# Designing a minibinder for a DUF3090 family protein

This site on a DUF3090 family protein from Nitriliruptoria poses a mixed chemical problem. A strand edge offers backbone hydrogen bonds, a neighbouring helix presents greasy leucines, and charged residues line the rim. A 69-residue minibinder has to suit all three.

Target sequence: MSRSVVHDPTDWITASSIGPPGDRTFYVQSRRDGEYVALVAEKSQIRSLAELGQELLERVDITVTPDDVTGDQELHGPIQPLWRAGQMSLGLDPDDEMFVLEIVELVVEGDEEPATARFVMDLERMVGLVAFAAFAVEHGGRERCQVCEGLRDPLMGCMGCPLTNGSGPKRI

Starting binder: QDSDSIWIVIRFLILEDDDDGDGNDAPQEVTVEFYRKDGTPDKNRPFLSETFDSISAARAGVAEFLRRN

All structures and binding changes here are computed, and none has been checked by experiment.

At the start, binder Ile8, Ile10 and Phe12 pair through their backbones with target Leu92, Leu90 and Met88, while the binder's helix lies against the target's. Each step mutates the best design so far, called the parent, and is compared with it.

## Step 1: What happens with tyrosine in place of Trp7 and isoleucine in place of Phe12?

Prediction: The modelled interaction gets weaker, so the parent stays. Binder Trp7 covers target Gly91, Leu92, Asp93 and Val100, whereas tyrosine reaches only Asp93. Ile12 keeps its backbone pairing but loses side-chain packing on target Leu49 and Met88. Both replacements are smaller, and either may leave a gap.

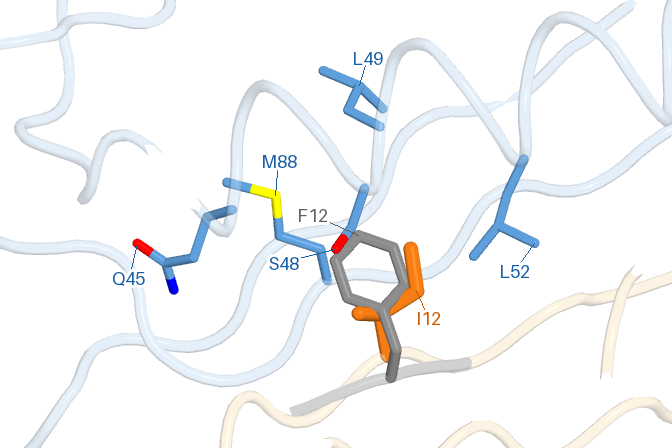
Isoleucine in place of binder Phe12 near target Leu49 and Met88, with the old side chain gray, the new one orange and target residues blue. Dashes in these pictures mark polar contacts in a single prediction; the text goes by what most predictions agree on, which may be fewer bonds.

## Step 2: How about tyrosine in place of Phe12 and alanine in place of Ile14?

Prediction: The pair is predicted to be harmless but no improvement, and is not kept. Tyr12 retains an aromatic ring against target Leu52 and Met88 and adds hydrogen bonds to the backbone of Gln45 and Leu49. In the binder's loop, Ala14 trades packing on target Ser44 for a backbone hydrogen bond. Gains and losses may cancel.

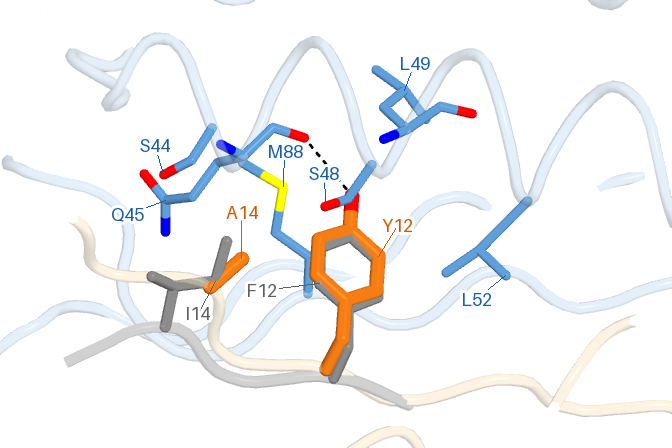
Tyrosine in place of binder Phe12 and alanine in place of Ile14, beside target Ser44, Gln45 and Leu49.

## Step 3: What follows from isoleucine in place of Val9, methionine in place of Phe12 and alanine in place of Glu16?

Prediction: These mutations are expected to hurt and are dropped. Binder position 9 only grazes the target strand, and position 16 has no lasting contact. Met12 reaches the same residues as phenylalanine, though binder Leu13 and Ile14 lose some packing. A flexible chain may fill the space less well than a ring.

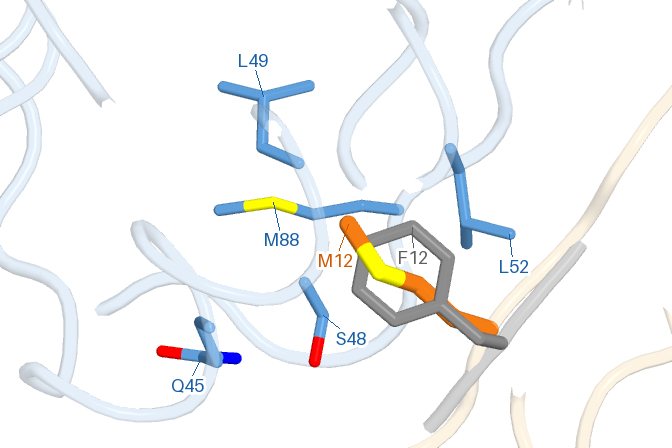
Methionine in place of binder Phe12, among target Ser48, Leu49, Leu52 and Met88.

## Step 4: What about leucine in place of both Ile10 and Ile14?

Prediction: The modelled interaction is about the same, and the parent stays. Binder Leu10 still covers target Leu52 and Leu56 and also touches Glu55. Leu14 keeps target Gln45 while exchanging Ser44 for Glu42. Both swaps preserve size and greasiness, which probably explains the tolerance.

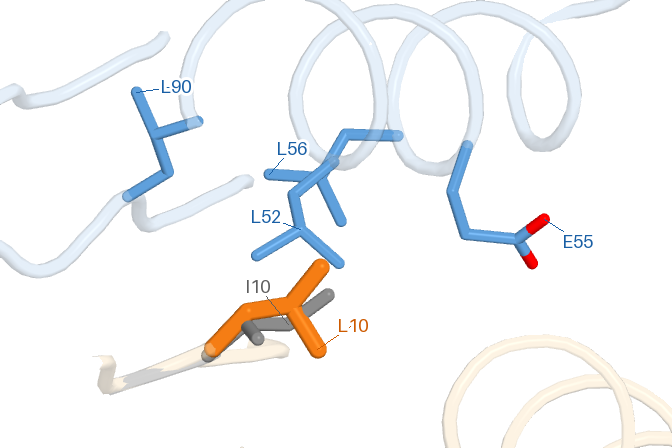
Leucine in place of binder Ile10, near target Leu52, Glu55 and Leu56.

## Step 5: What comes of valine in place of Ile8 and histidine in place of Pro27?

Prediction: The modelled interaction gets much weaker, and neither mutation is kept. Binder Val8 still meets target Leu56 and pairs with Leu92, while His27 loses proline's faint contact with target Ser48. Binder Ile6, Leu13 and Ile14 also lose packing. A smaller side chain or a looser loop could contribute, but the contacts hardly explain so large a drop.

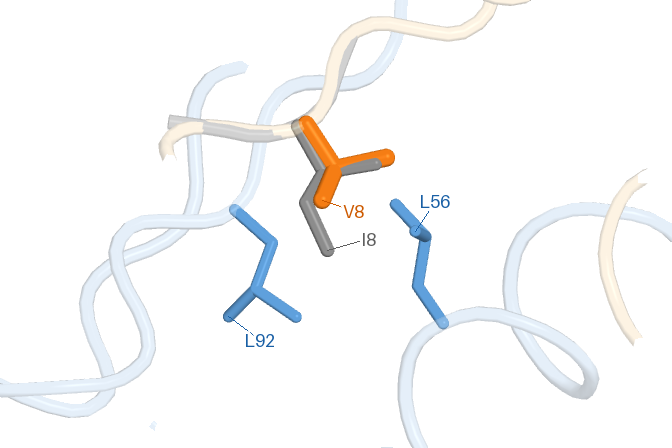
Valine in place of binder Ile8, beside target Leu56 and Leu92.

## Step 6: What happens with isoleucine in place of Val9, alanine in place of Leu15 and isoleucine in place of Thr51?

Prediction: The modelled interaction gets stronger, and this design becomes the parent. Binder Ile9 still just brushes the target strand, and positions 15 and 51 make no stable contact. Elsewhere, binder Ile8 gains target Arg59, Phe12 gains Leu90 and Gln28 hydrogen-bonds to Ser48, while a few other contacts disappear. The benefit is probably indirect, perhaps because isoleucine suits the binder's strands, and no single mutation can be credited.

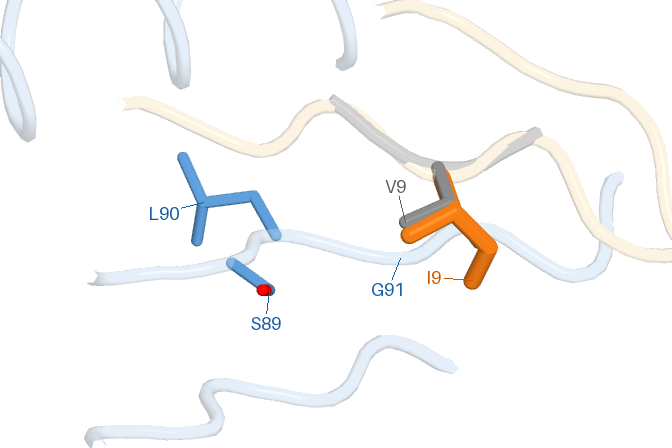
Isoleucine in place of binder Val9, near target Ser89, Leu90 and Gly91.

## Step 7: How about phenylalanine in place of Ile8 and asparagine in place of Arg59?

Prediction: This pair is predicted to be very harmful and is dropped. Binder Phe8 keeps isoleucine's contacts and adds packing on target Leu92. On the binder's helix, Arg59 forms salt bridges with target Glu51 and Glu55 and a hydrogen bond with Gln54, all lost with short, neutral asparagine. That loss is a plausible cause, though the larger ring may also fit poorly.

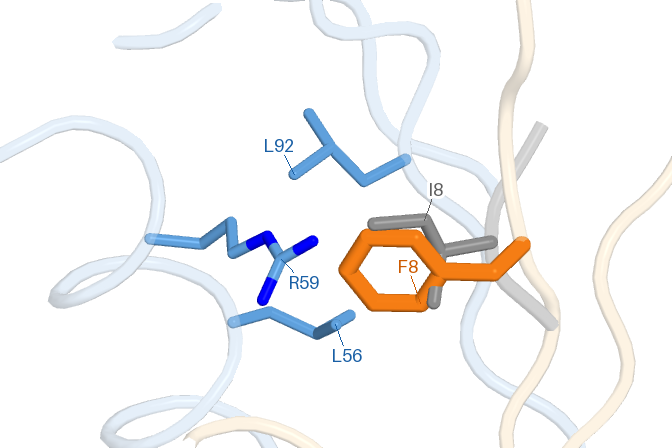
Phenylalanine in place of binder Ile8, near target Leu56, Arg59 and Leu92.

## Step 8: What follows from glutamate in place of Ile8, isoleucine in place of Phe12 and phenylalanine in place of Arg59?

Prediction: The combination is expected to hurt badly, so the parent stays. No reliable bound arrangement emerges, leaving the new contacts unknown. Plausibly it is too costly to put a charge beside target Leu56, shrink the side chain beside Met88 and remove the partner of two target glutamates all at once.

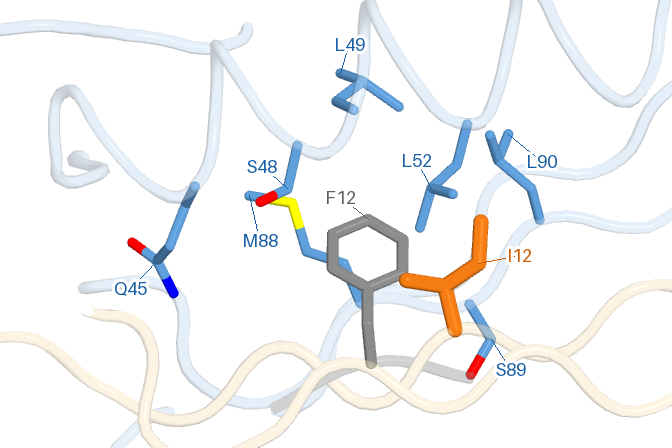
Isoleucine in place of binder Phe12, with target Leu49, Leu52 and Met88 drawn.

## Step 9: What about methionine in place of Trp7, tryptophan in place of Asn24 and tyrosine in place of Arg59?

Prediction: The modelled interaction gets weaker, and the mutations are discarded. Binder Met7 touches only target Asp93, giving up tryptophan's broad coverage. Trp24 loses a glancing contact with target Arg47. Tyr59 packs against target Glu51 and Glu55 and hydrogen-bonds to the latter, but cannot form salt bridges. Lost coverage and lost charge may both count.

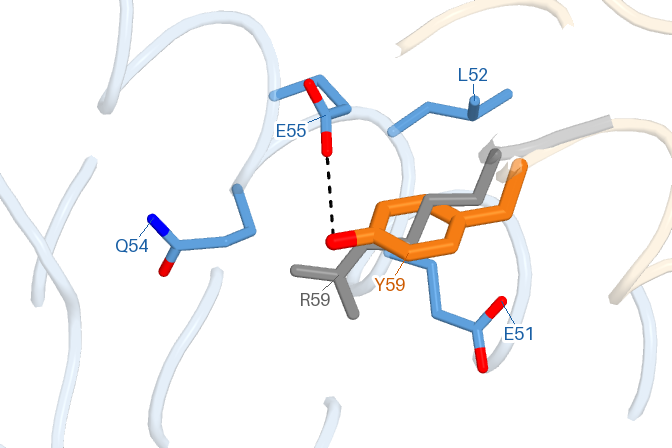
Tyrosine in place of binder Arg59, facing target Glu51 and Glu55.

## Step 10: What comes of glutamate in place of Ile6, glutamine in place of Phe12 and glutamate in place of Ala26?

Prediction: These are predicted to be strongly harmful, and none is kept. Binder Glu6 loses its packing on target Asp93 and brings a like charge near it. Gln12 hydrogen-bonds to target Ser48 but abandons the greasy patch of Leu49, Leu52, Met88 and Leu90. Glu26 bonds to target Ser44, yet the new polar contacts apparently cannot repay the lost packing.

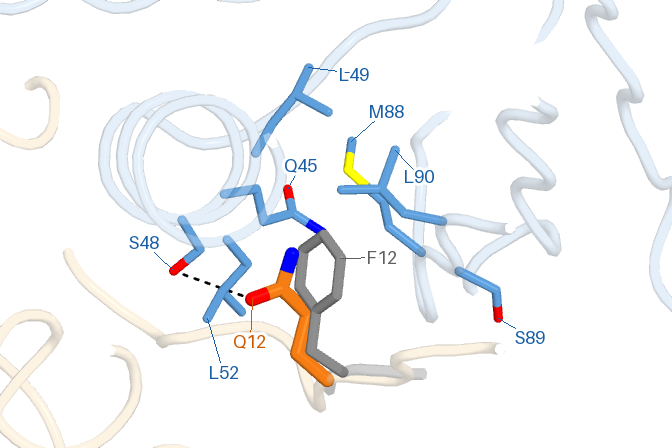
Glutamine in place of binder Phe12, near target Ser48, Leu52 and Met88.

## Step 11: What happens with leucine in place of Phe12 and asparagine in place of Arg59?

Prediction: The modelled interaction gets far weaker, and the parent stays. Binder Leu12 packs only against target Ser48 and Leu52. Asn59 hydrogen-bonds to the target's Glu55 and Arg59 but makes no salt bridge. The binder shifts and its Ile8 leaves target Leu56, suggesting that two anchors have loosened together.

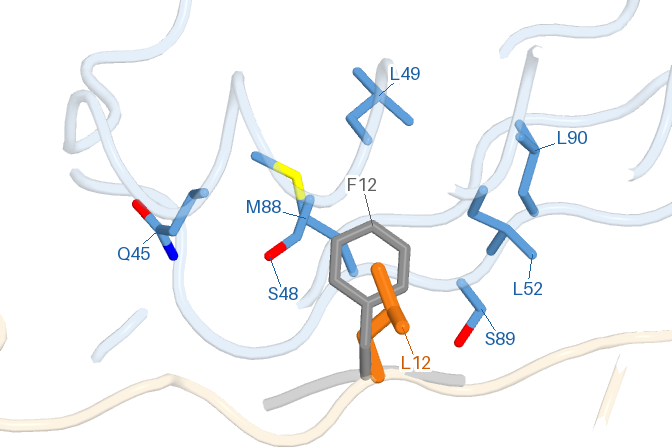
Leucine in place of binder Phe12, near target Ser48 and Leu52.

## Step 12: How about leucine in place of Phe12 and proline in place of Ala58?

Prediction: This pair is expected to hurt greatly and is dropped. Binder Leu12 loses target Leu49 and Leu90. Pro58, like alanine, scarcely meets target Leu52, but proline lacks the backbone hydrogen that a helix needs. Distortion there could explain why binder Ile55 loses its packing on target Glu51 and binder Arg59 its salt bridge to it.

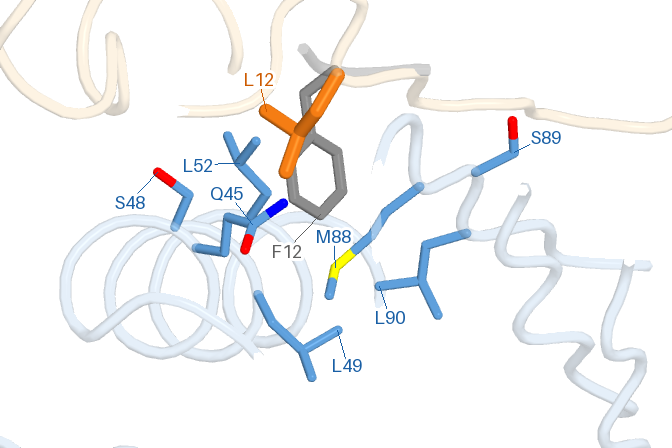
Leucine in place of binder Phe12, with target Leu49, Met88 and Leu90 drawn.

## Step 13: What about isoleucine in place of Asn24 and glutamate in place of Ala63?

Prediction: Together they are predicted to be neutral, so the parent stays. Binder Ile24 rests on target Arg47, which asparagine only skims. Glu63 keeps alanine's packing on target Glu55 but sets two negative charges close together. Repulsion may offset the added packing.

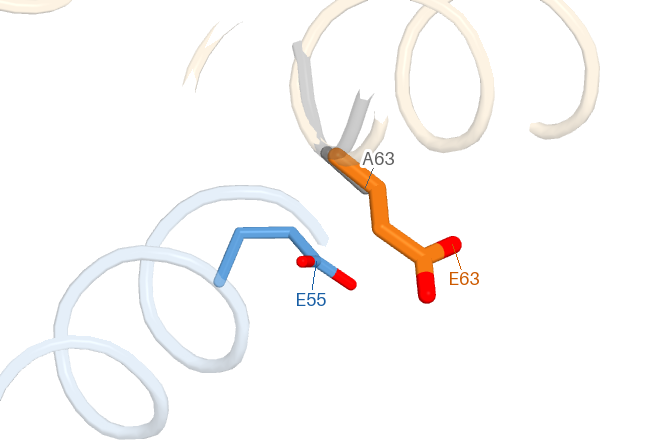
Glutamate in place of binder Ala63, beside target Glu55.

## Step 14: What follows from tyrosine in place of Ile10 and lysine in place of Arg11?

Prediction: The modelled interaction is essentially unchanged, and neither mutation is kept. The binder's strand nevertheless slides by two residues, so Ile6 pairs with target Leu92 and Tyr10 with Met88. Tyr10 leaves target Leu56 for Ser48, Leu52, Met88 and Leu90, apparently taking over Phe12's role. Lys11 touches target Gln87, as arginine does.

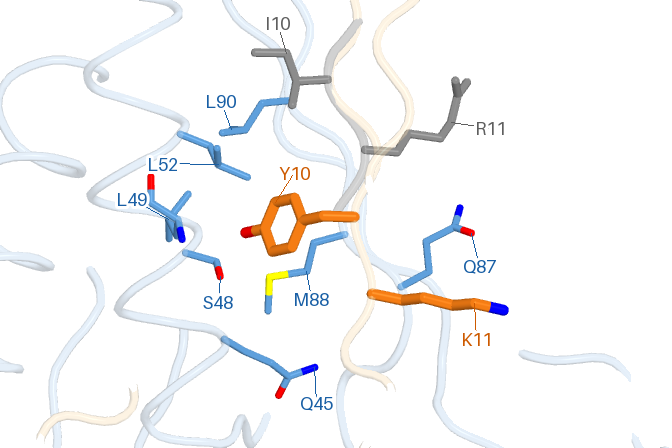
Tyrosine in place of binder Ile10 and lysine in place of Arg11, near target Leu52, Gln87 and Met88, with the old binder laid onto the new pose.

## Step 15: What comes of arginine in place of Glu33 and asparagine in place of Asp42?

Prediction: The mutations are expected to help, and both are kept. Neither binder position holds a lasting target contact before or after. The strand again slides, with binder Ile6 pairing with target Leu92 and packing on Leu56 and Arg59, while binder Trp7 leaves Leu92 and Asp93. A less negative binder may suit this acidic target, but the contacts do not establish the cause.

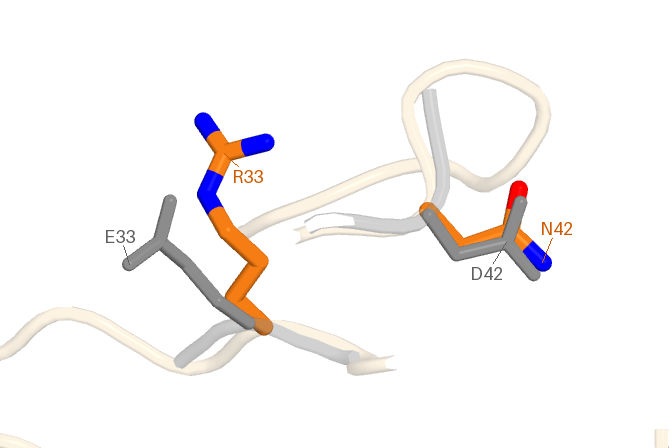
Arginine in place of binder Glu33 and asparagine in place of Asp42, with no target residue close enough to draw.

## What does this target want from a binder?

The best design carries the mutations of steps 6 and 15. It is predicted to bind far better than the start, with a confidently modelled interface.

Final binder: QDSDSIWIIIRFLIAEDDDDGDGNDAPQEVTVRFYRKDGTPNKNRPFLSEIFDSISAARAGVAEFLRRN

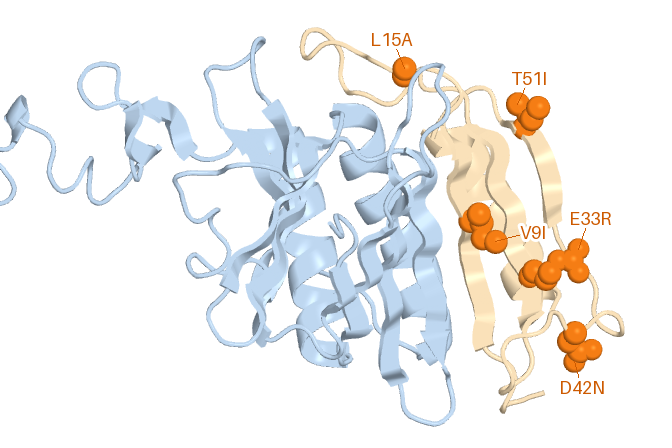
The final complex, with the target pale blue, the binder pale orange and side chains that differ from the start as orange spheres.

The predictions favor an edge strand with alternating hydrophobic side chains. In the final pose, binder Ile6, Ile8 and Ile10 pair with target Leu92, Leu90 and Met88 and together cover Leu52 and Leu56. A broad ring suits binder position 7, where tryptophan spans target Ser89 to Gly91 and Val100. An aromatic residue is favored at binder position 12, beside target Ser48 and Met88.

On the binder's helix, the predictions favor a long, positive side chain at position 59 facing target Glu51 and Glu55, flanked by the greasy Ile55 and Val62. They disfavor shrinking Trp7, losing the ring at position 12, neutralizing binder Arg59, adding acids at positions 6 or 8, and putting proline in the helix. These preferences are inferences, since the mutations come in groups and are mostly tested in the earlier strand alignment.